# Editing a minibinder against a bacterial HicA-like toxin

The starting design was an 88-residue minibinder with two helices lying against a bacterial HicA-like toxin.

Target sequence: MPSNHPNKHIREAICYAQSQGWTVTKAGPRAHIWGTLLCPRHTREGCRVRVMSTPRNPQSHARDIRRYVDRCPHS

Starting binder: NLRRRLRRLFRIKDRLNDIMNEVADIIDDFFDDMERELKRRGASEREIRRNRRLRSRVYNAFDKFMDDAFSIVSSMQEEIEREMRKLQ

Predicted structure:
Amino acid sequence: MPSNHPNKHIREAICYAQSQGWTVTKAGPRAHIWGTLLCPRHTREGCRVRVMSTPRNPQSHARDIRRYVDRCPHS
Amino acid sequence: NLRRRLRRLFRIKDRLNDIMNEVADIIDDFFDDMERELKRRGASEREIRRNRRLRSRVYNAFDKFMDDAFSIVSSMQEEIEREMRKLQ
């Protein structure tokens, strides 16, 4: 399921994360954080990646998200 | 070599991500406790709103700091990637 993140590269990275069992927790009214990706463990003790609303380098941010998903030991 | 530098920069991003998660947990715990105490003491709606605005201001400052740090590391990685393409 595609996310509603405004950046295409970040949307695709979020979609990839979801395909690997990660879930999204949308942030509240925060200026710079769009939401948090939680690995399949779904706890604070699992992997957590903050997704920026408007990162200065969205393609790099999307690549970082994919890298975190690929490195996660909790699938 | 250039690939090693990229890996070291990613390790910096890993630690920044850990810091961001840990500090966010502390901020959340602190402000959640404050709101519960204000409600328990019968604080006014004005005081509760003031506390929520302070939480937002702390988060805005912290999140901006973290985004700036990630952006600088990303710029360093992009420079190295450009150099790697020139050397093929």

The first helix ran along the target's helical residues S60, D64, R67, Y68 and R71, and reached its strand residues R48 and R50 and loop residue R44. The second covered the target's R30–I33 loop, M52, R56 and N57, and extended to S60 and R63. Binder carboxylates formed salt bridges with several of these arginines.

All structures here were computed, and the binding outcomes were estimated from them rather than measured.

## F10M/N17D

The binder's F10 rested against the target's R67 and Y68, while N17 touched Y68 and hydrogen-bonded to the R48 backbone. This candidate was predicted to bind worse than the start.

M10 reached only R67, D17 lost the backbone bond, and the binder's D25 lost its salt bridge to R44. Aspartate lacks asparagine's amide hydrogen donor, which may explain the loss, although neither edit was tested alone.

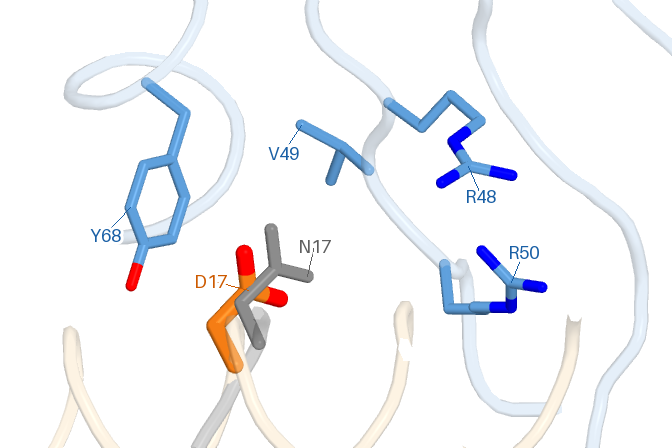
N17D near the target's R48 and Y68, with the old side chain in gray, the new one in orange and target residues in blue. In every panel, a dashed line is a polar contact in that particular model; some don't hold up in repeat predictions, and the text doesn't count them.

## F10A/E81D

These edits shortened F10, which touched the target's R67 and Y68, and E81, which paired with its R63. Predicted binding was about unchanged.

A10 only grazed R67, and D81 had no lasting partner. Neither the ring nor that salt bridge seemed essential.

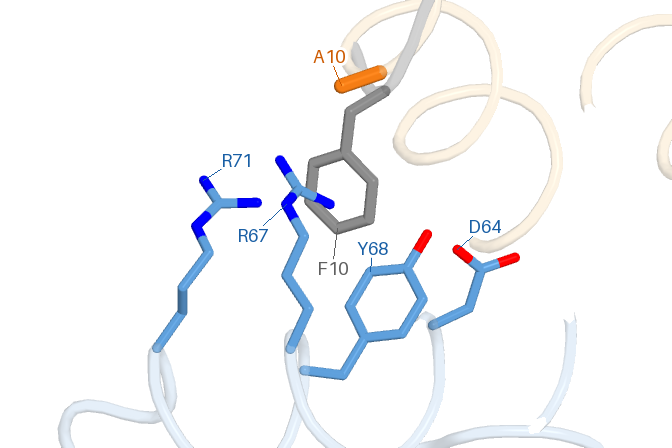
F10A beside the target's D64, R67, Y68 and R71.

## D63N/S74V

The binder's D63 paired with the target's R30 and touched H32 and I33; S74 touched N57 and hydrogen-bonded to S60. Together, the edits were predicted to be harmless.

N63 made only glancing contacts, while V74 sat against N57 and S60. A new hydrogen bond from the binder's N60 to the target's H32 may have offset the losses.

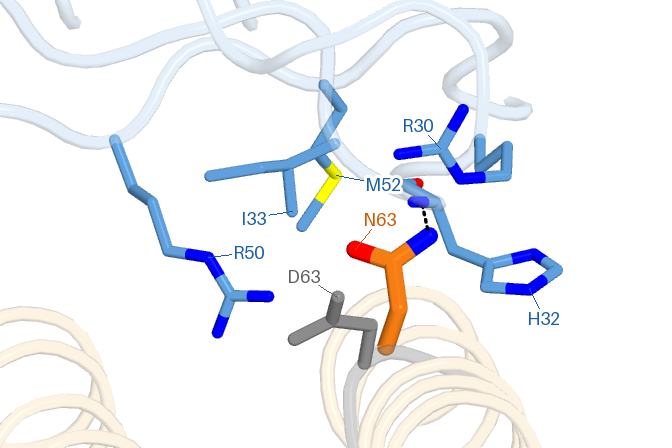
D63N among the target's R30, H32, I33, R50 and M52.

## N17Q

This edit lengthened the binder amide that met the target's R48 backbone and Y68. It made little difference to predicted binding.

Q17 kept both contacts, probably because glutamine offers the same donor group.

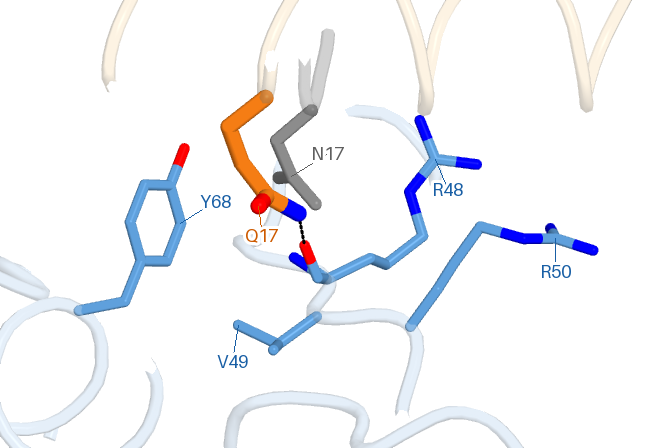
N17Q beside the target's R48, V49, R50 and Y68.

## N60D

The binder's N60 only brushed the target's R30, A31 and H32. With aspartate there, the design was predicted to bind about as well.

D60 settled against H32 without forming a salt bridge, so the added charge apparently contributed little.

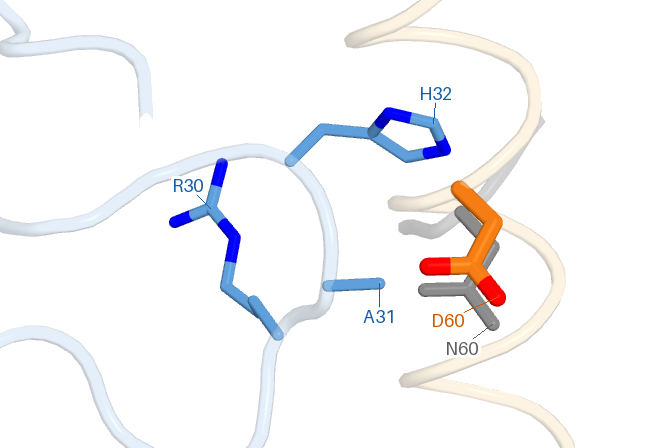
N60D at the target's R30, A31 and H32.

## D25Q/S74D

The binder's D25 formed salt bridges with the target's R44 and R48, and S74 met N57 and S60. The pair was predicted to be harmful.

Q25 lost both bridges, and the binder's N17 lost its bond to the R48 backbone. D74 kept serine's contacts but approached the target's negatively charged D64. Either lost attraction or added repulsion could have been responsible.

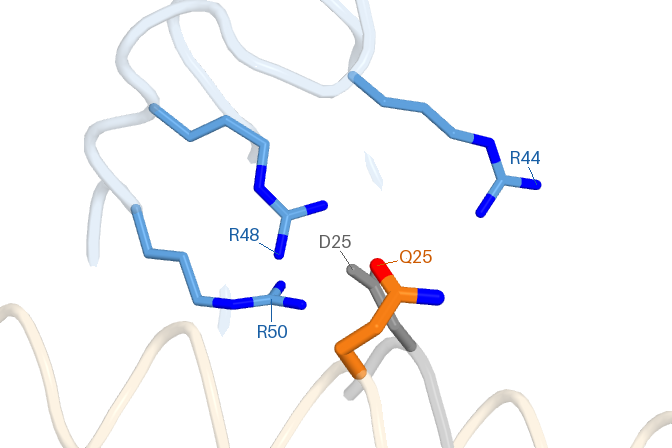
D25Q near the target's R44, R48 and R50.

## D18V

The binder's D18 had no consistent contact with the target. Valine was predicted to be harmless.

V18 found no partner either, suggesting a position outside the working interface.

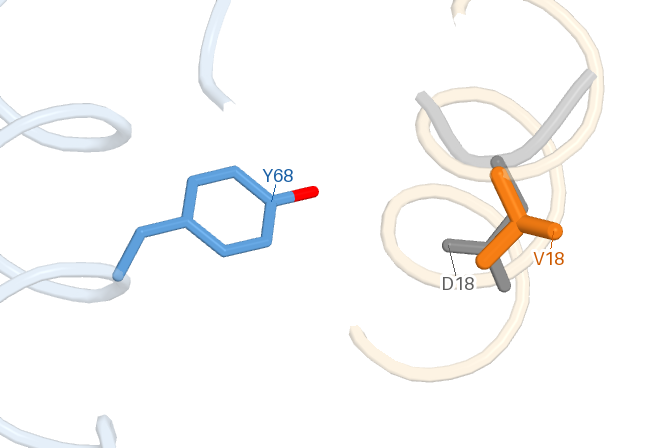
D18V with the target's Y68.

## M20H/K64D

The binder's M20 lay against the target's R50, while K64 touched H32 and sat near the similarly charged R56. This candidate was predicted to bind better and became the running best.

H20 reached both R50 and M52, and D64 stayed against H32. The binder's D67 also gained a hydrogen bond to the R56 backbone. Relieving the repulsion plausibly helped, though the histidine may have contributed too.

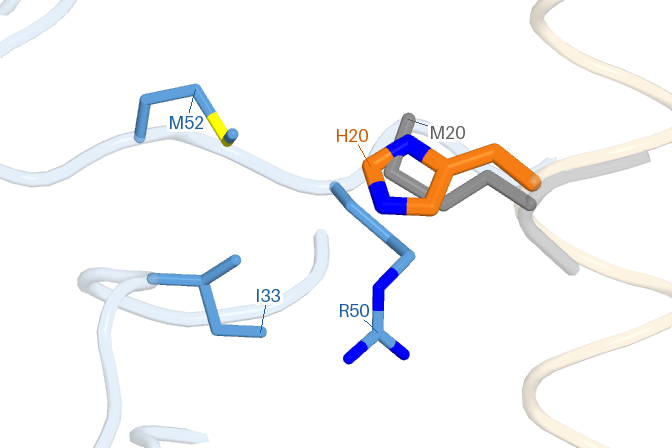
M20H beside the target's I33, R50 and M52.

## F10L/E22R/S56A/E78D

In the running best, F10 touched the target's R67 and E78 hydrogen-bonded to N57, while E22 and S56 had no stable partners. The combination was predicted to be helpful, and all four edits were carried forward.

L10 still met R67, R22 remained out of contact, and D78 only skimmed N57. The binder's A56 and R53 now lay against the target's R30, and its D64 hydrogen-bonded to H32. A closer fit along that loop may explain the gain, but no single edit could be credited.

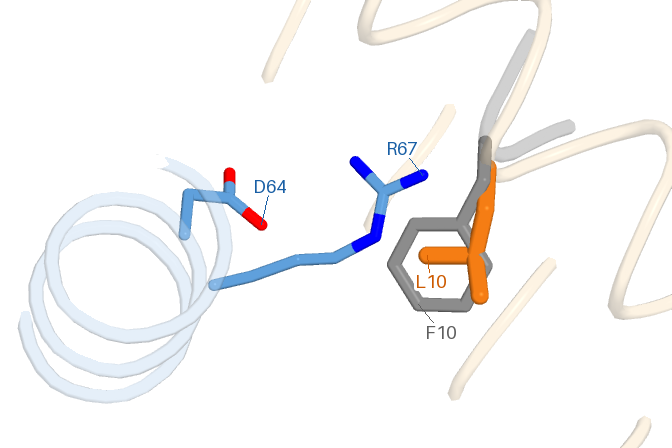
F10L near the target's D64 and R67.

## A56S/Y59D

The binder's A56 rested on the target's R30, and Y59 on R50. Predicted binding stayed roughly level, so the running best was kept.

S56 drew away from R30 and D59 found no steady partner, while the binder's H20 gained a hydrogen bond to R50. Neither original contact appeared indispensable.

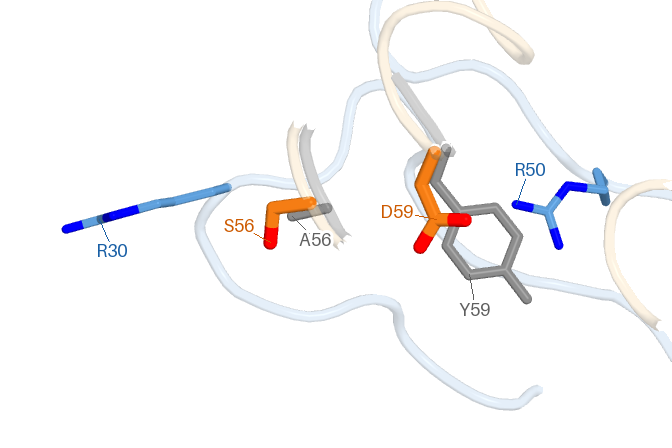
A56S and Y59D with the target's R30 and R50.

## Y59L

This time the binder's Y59, lying against the target's R50, was replaced alone. Leucine was predicted to bind better, giving a new running best.

L59 hardly touched R50, so the contacts did not explain the gain. Leucine's preference for helices is one possibility.

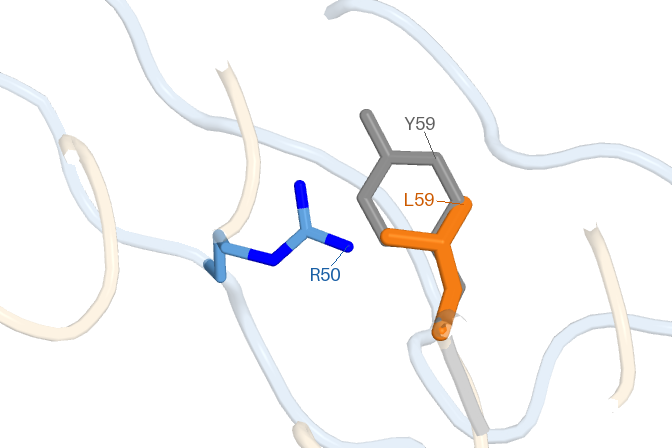
Y59L beside the target's R50.

## A24L

The binder's small A24 sat against the target's R50. Enlarging it was predicted to be very harmful.

L24 still touched R50, but the binder's D63 lost its salt bridge to that arginine, and N60 lost its hydrogen bonds to the target's R30 and H32 backbone. The extra bulk probably displaced R50 and disturbed the neighboring loop contacts.

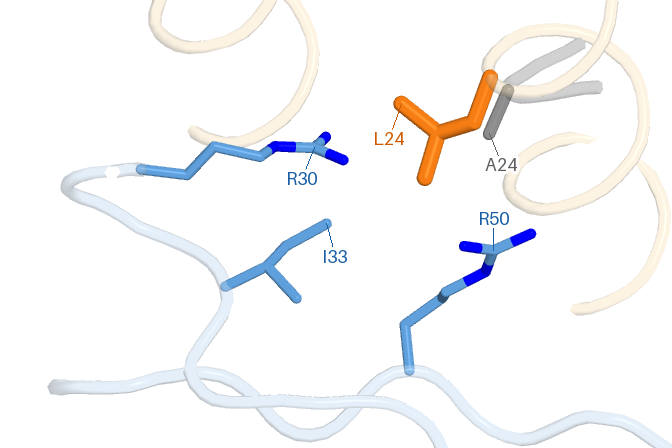
A24L among the target's R30, I33 and R50.

## H20Y/D25L/D63N/D64K

The binder's H20 touched the target's R50, and D25 paired with R44 and R48. D63 paired with R50 and touched I33 and M52, while D64 hydrogen-bonded to H32. This candidate was predicted to bind far worse.

Y20 reached R50 and M52, and N63 bonded to the A31 backbone, but the salt bridges vanished and K64 had no regular partner. Removing three carboxylates and adding a lysine likely suited this arginine-rich surface poorly.

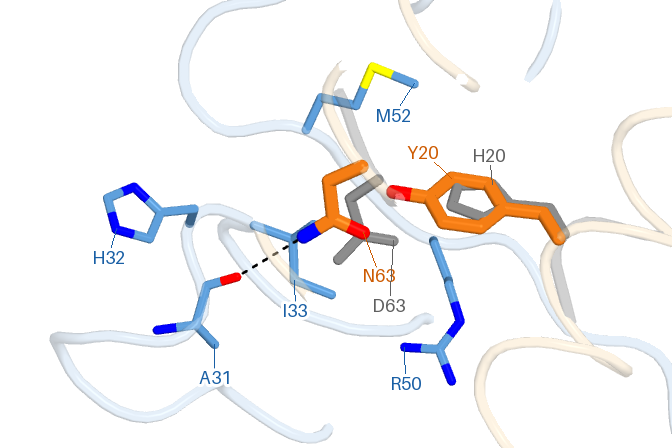
D63N and H20Y with the target's A31, H32, I33, R50 and M52.

## L10T/R11D/D14L/D67E

The binder's L10 touched the target's R67, R11 grazed it, and D14 paired with R67 and R71. D67 lay against M52, P55 and R56, bonding to the R56 backbone. Predicted binding fell sharply.

T10 and E67 kept their predecessors' contacts, and D11 paired with R71. L14 touched Y68 and R71 but could form no salt bridges. Losing that charge was a plausible cause, though the binder's N60 also shifted along the target's R30 loop.

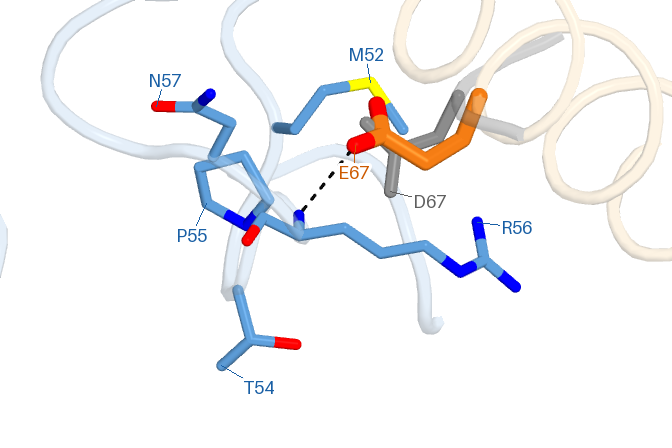
D67E beside the target's M52, T54, P55, R56 and N57.

## L10E/K13Y

The binder's L10 met the target's R67. K13 formed a salt bridge with the target's D64, a hydrogen bond to S60 and a backbone-mediated bond with Y68. The edited design was predicted to bind much worse.

E10 touched R67 without pairing, and Y13 merely leaned on D64. Since position 10 had tolerated alanine, losing the lysine seemed the likelier cause, although glutamate could have added to the cost.

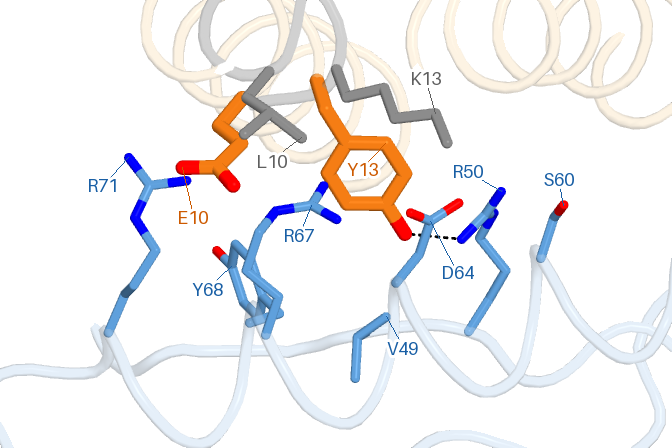
K13Y and L10E near the target's S60, D64, R67, Y68 and R71.

## K13Q/N60L

Here K13, partner of the target's S60, D64 and Y68, was replaced along with N60, which now hydrogen-bonded to the target's R30 and H32 backbone. The pair was predicted to be strongly harmful.

Q13 hydrogen-bonded to D64 but lost the salt bridge and the S60 bond. L60 merely touched H32. New salt bridges to the target's R56 apparently could not compensate for weakening both polar sites.

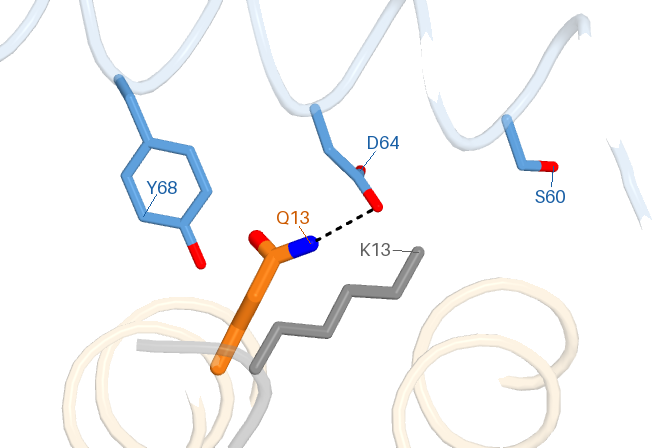
K13Q beside the target's S60, D64 and Y68.

## N17Q/D63E

The binder's N17 met the target's R48 backbone and Y68, while D63 paired with R50 and touched I33 and M52. Lengthening both gave a design predicted to bind far worse.

Q17 kept its contacts, and E63 kept the salt bridge while trading M52 for H32. Such small changes did not explain the drop. N17Q had been tolerated in the starting design, which cast suspicion on D63E without isolating it.

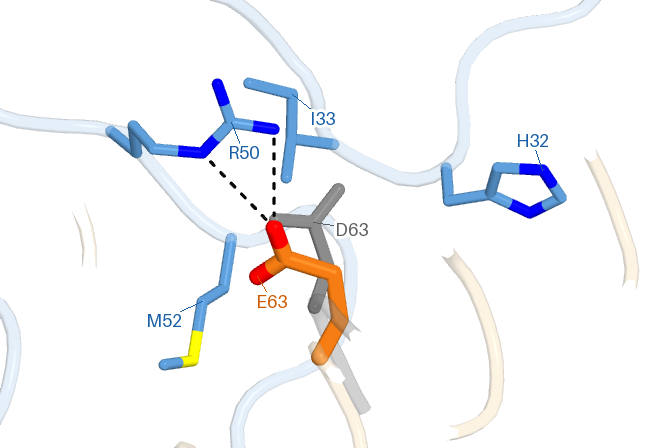
D63E among the target's H32, I33, R50 and M52.

## N17Q/A24D/A69T/E83R

The binder's N17 met the target's R48 and Y68, and A24 touched R50; A69 and E83 had no persistent contacts. A large loss of binding was predicted.

Q17 kept its partners, and T69 and R83 gained none. D24 paired with R50, but the binder's D63 lost its own bridge to that arginine, as it had with A24L. This again suggested that position 24 needed to stay small.

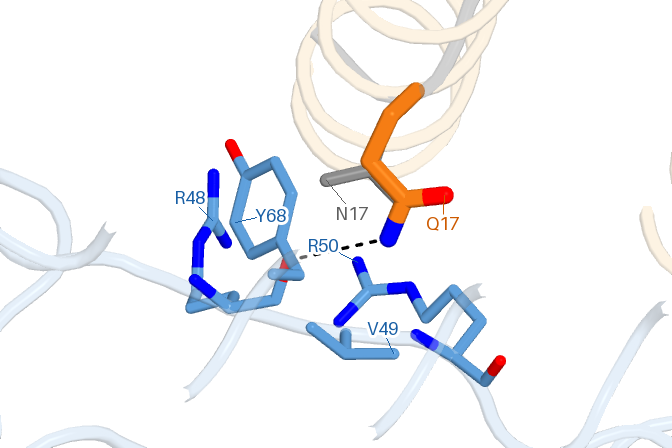
N17Q with the target's R48, V49, R50 and Y68.

## N21T

The binder's N21 lay against the target's R48 and hydrogen-bonded to its backbone. Threonine was predicted to be harmless, and the running best stood.

T21 kept the contact but lost the hydrogen bond, which therefore appeared dispensable.

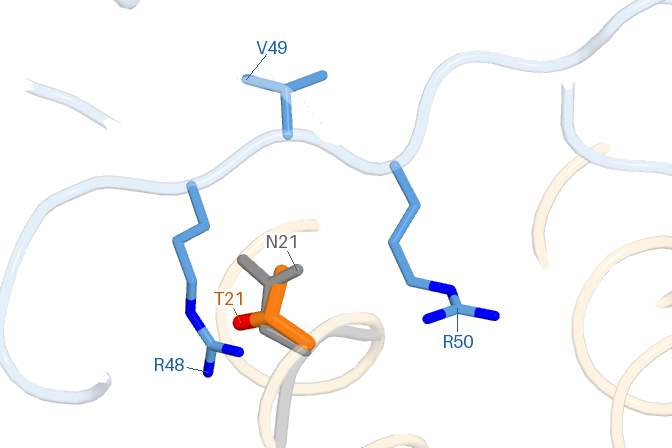
N21T beside the target's R48, V49 and R50.

## The final design

The overall best carried F10L/M20H/E22R/S56A/Y59L/K64D/E78D. It was predicted to bind far better than the start, with a confidently modelled interface.

Final binder: NLRRRLRRLLRIKDRLNDIHNRVADIIDDFFDDMERELKRRGASEREIRRNRRLRARVLNAFDDFMDDAFSIVSSMQDEIEREMRKLQ

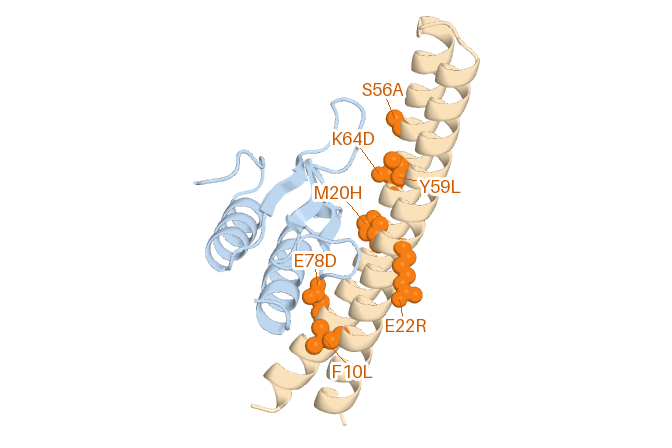
The final complex, with the target in pale blue, the binder in pale orange and side chains that differ from the start as orange spheres.

## What this target wants from a binder

The predictions favor binder carboxylates facing the target's arginines: D14 toward R67 and R71, D25 toward R44 and R48, D63 toward R50, and D68 toward R56. The binder's K13 supplied the opposite charge for the target's D64. At binder position 64, near the target's H32 and R56, they favor aspartate over lysine. Most of this evidence came from combined edits, so individual contributions remain uncertain.

They also favor polar groups that reach the target's backbone: an amide at binder position 17 for R48, N60 for the R30–H32 loop, and D67 for R56. Around the target's R50, the preferred binder residues were a small alanine at 24, leucine at 59 and, less certainly, histidine at 20. Binder positions 18, 21 and 81 appeared more forgiving.

The modelled outcomes argue against enlarging A24, lengthening D63, replacing K13 or stripping away the central carboxylates. Extra acid was not automatically useful either: the candidates that placed it beside the target's D64, or drew R50 away from its existing partner, were predicted to bind worse.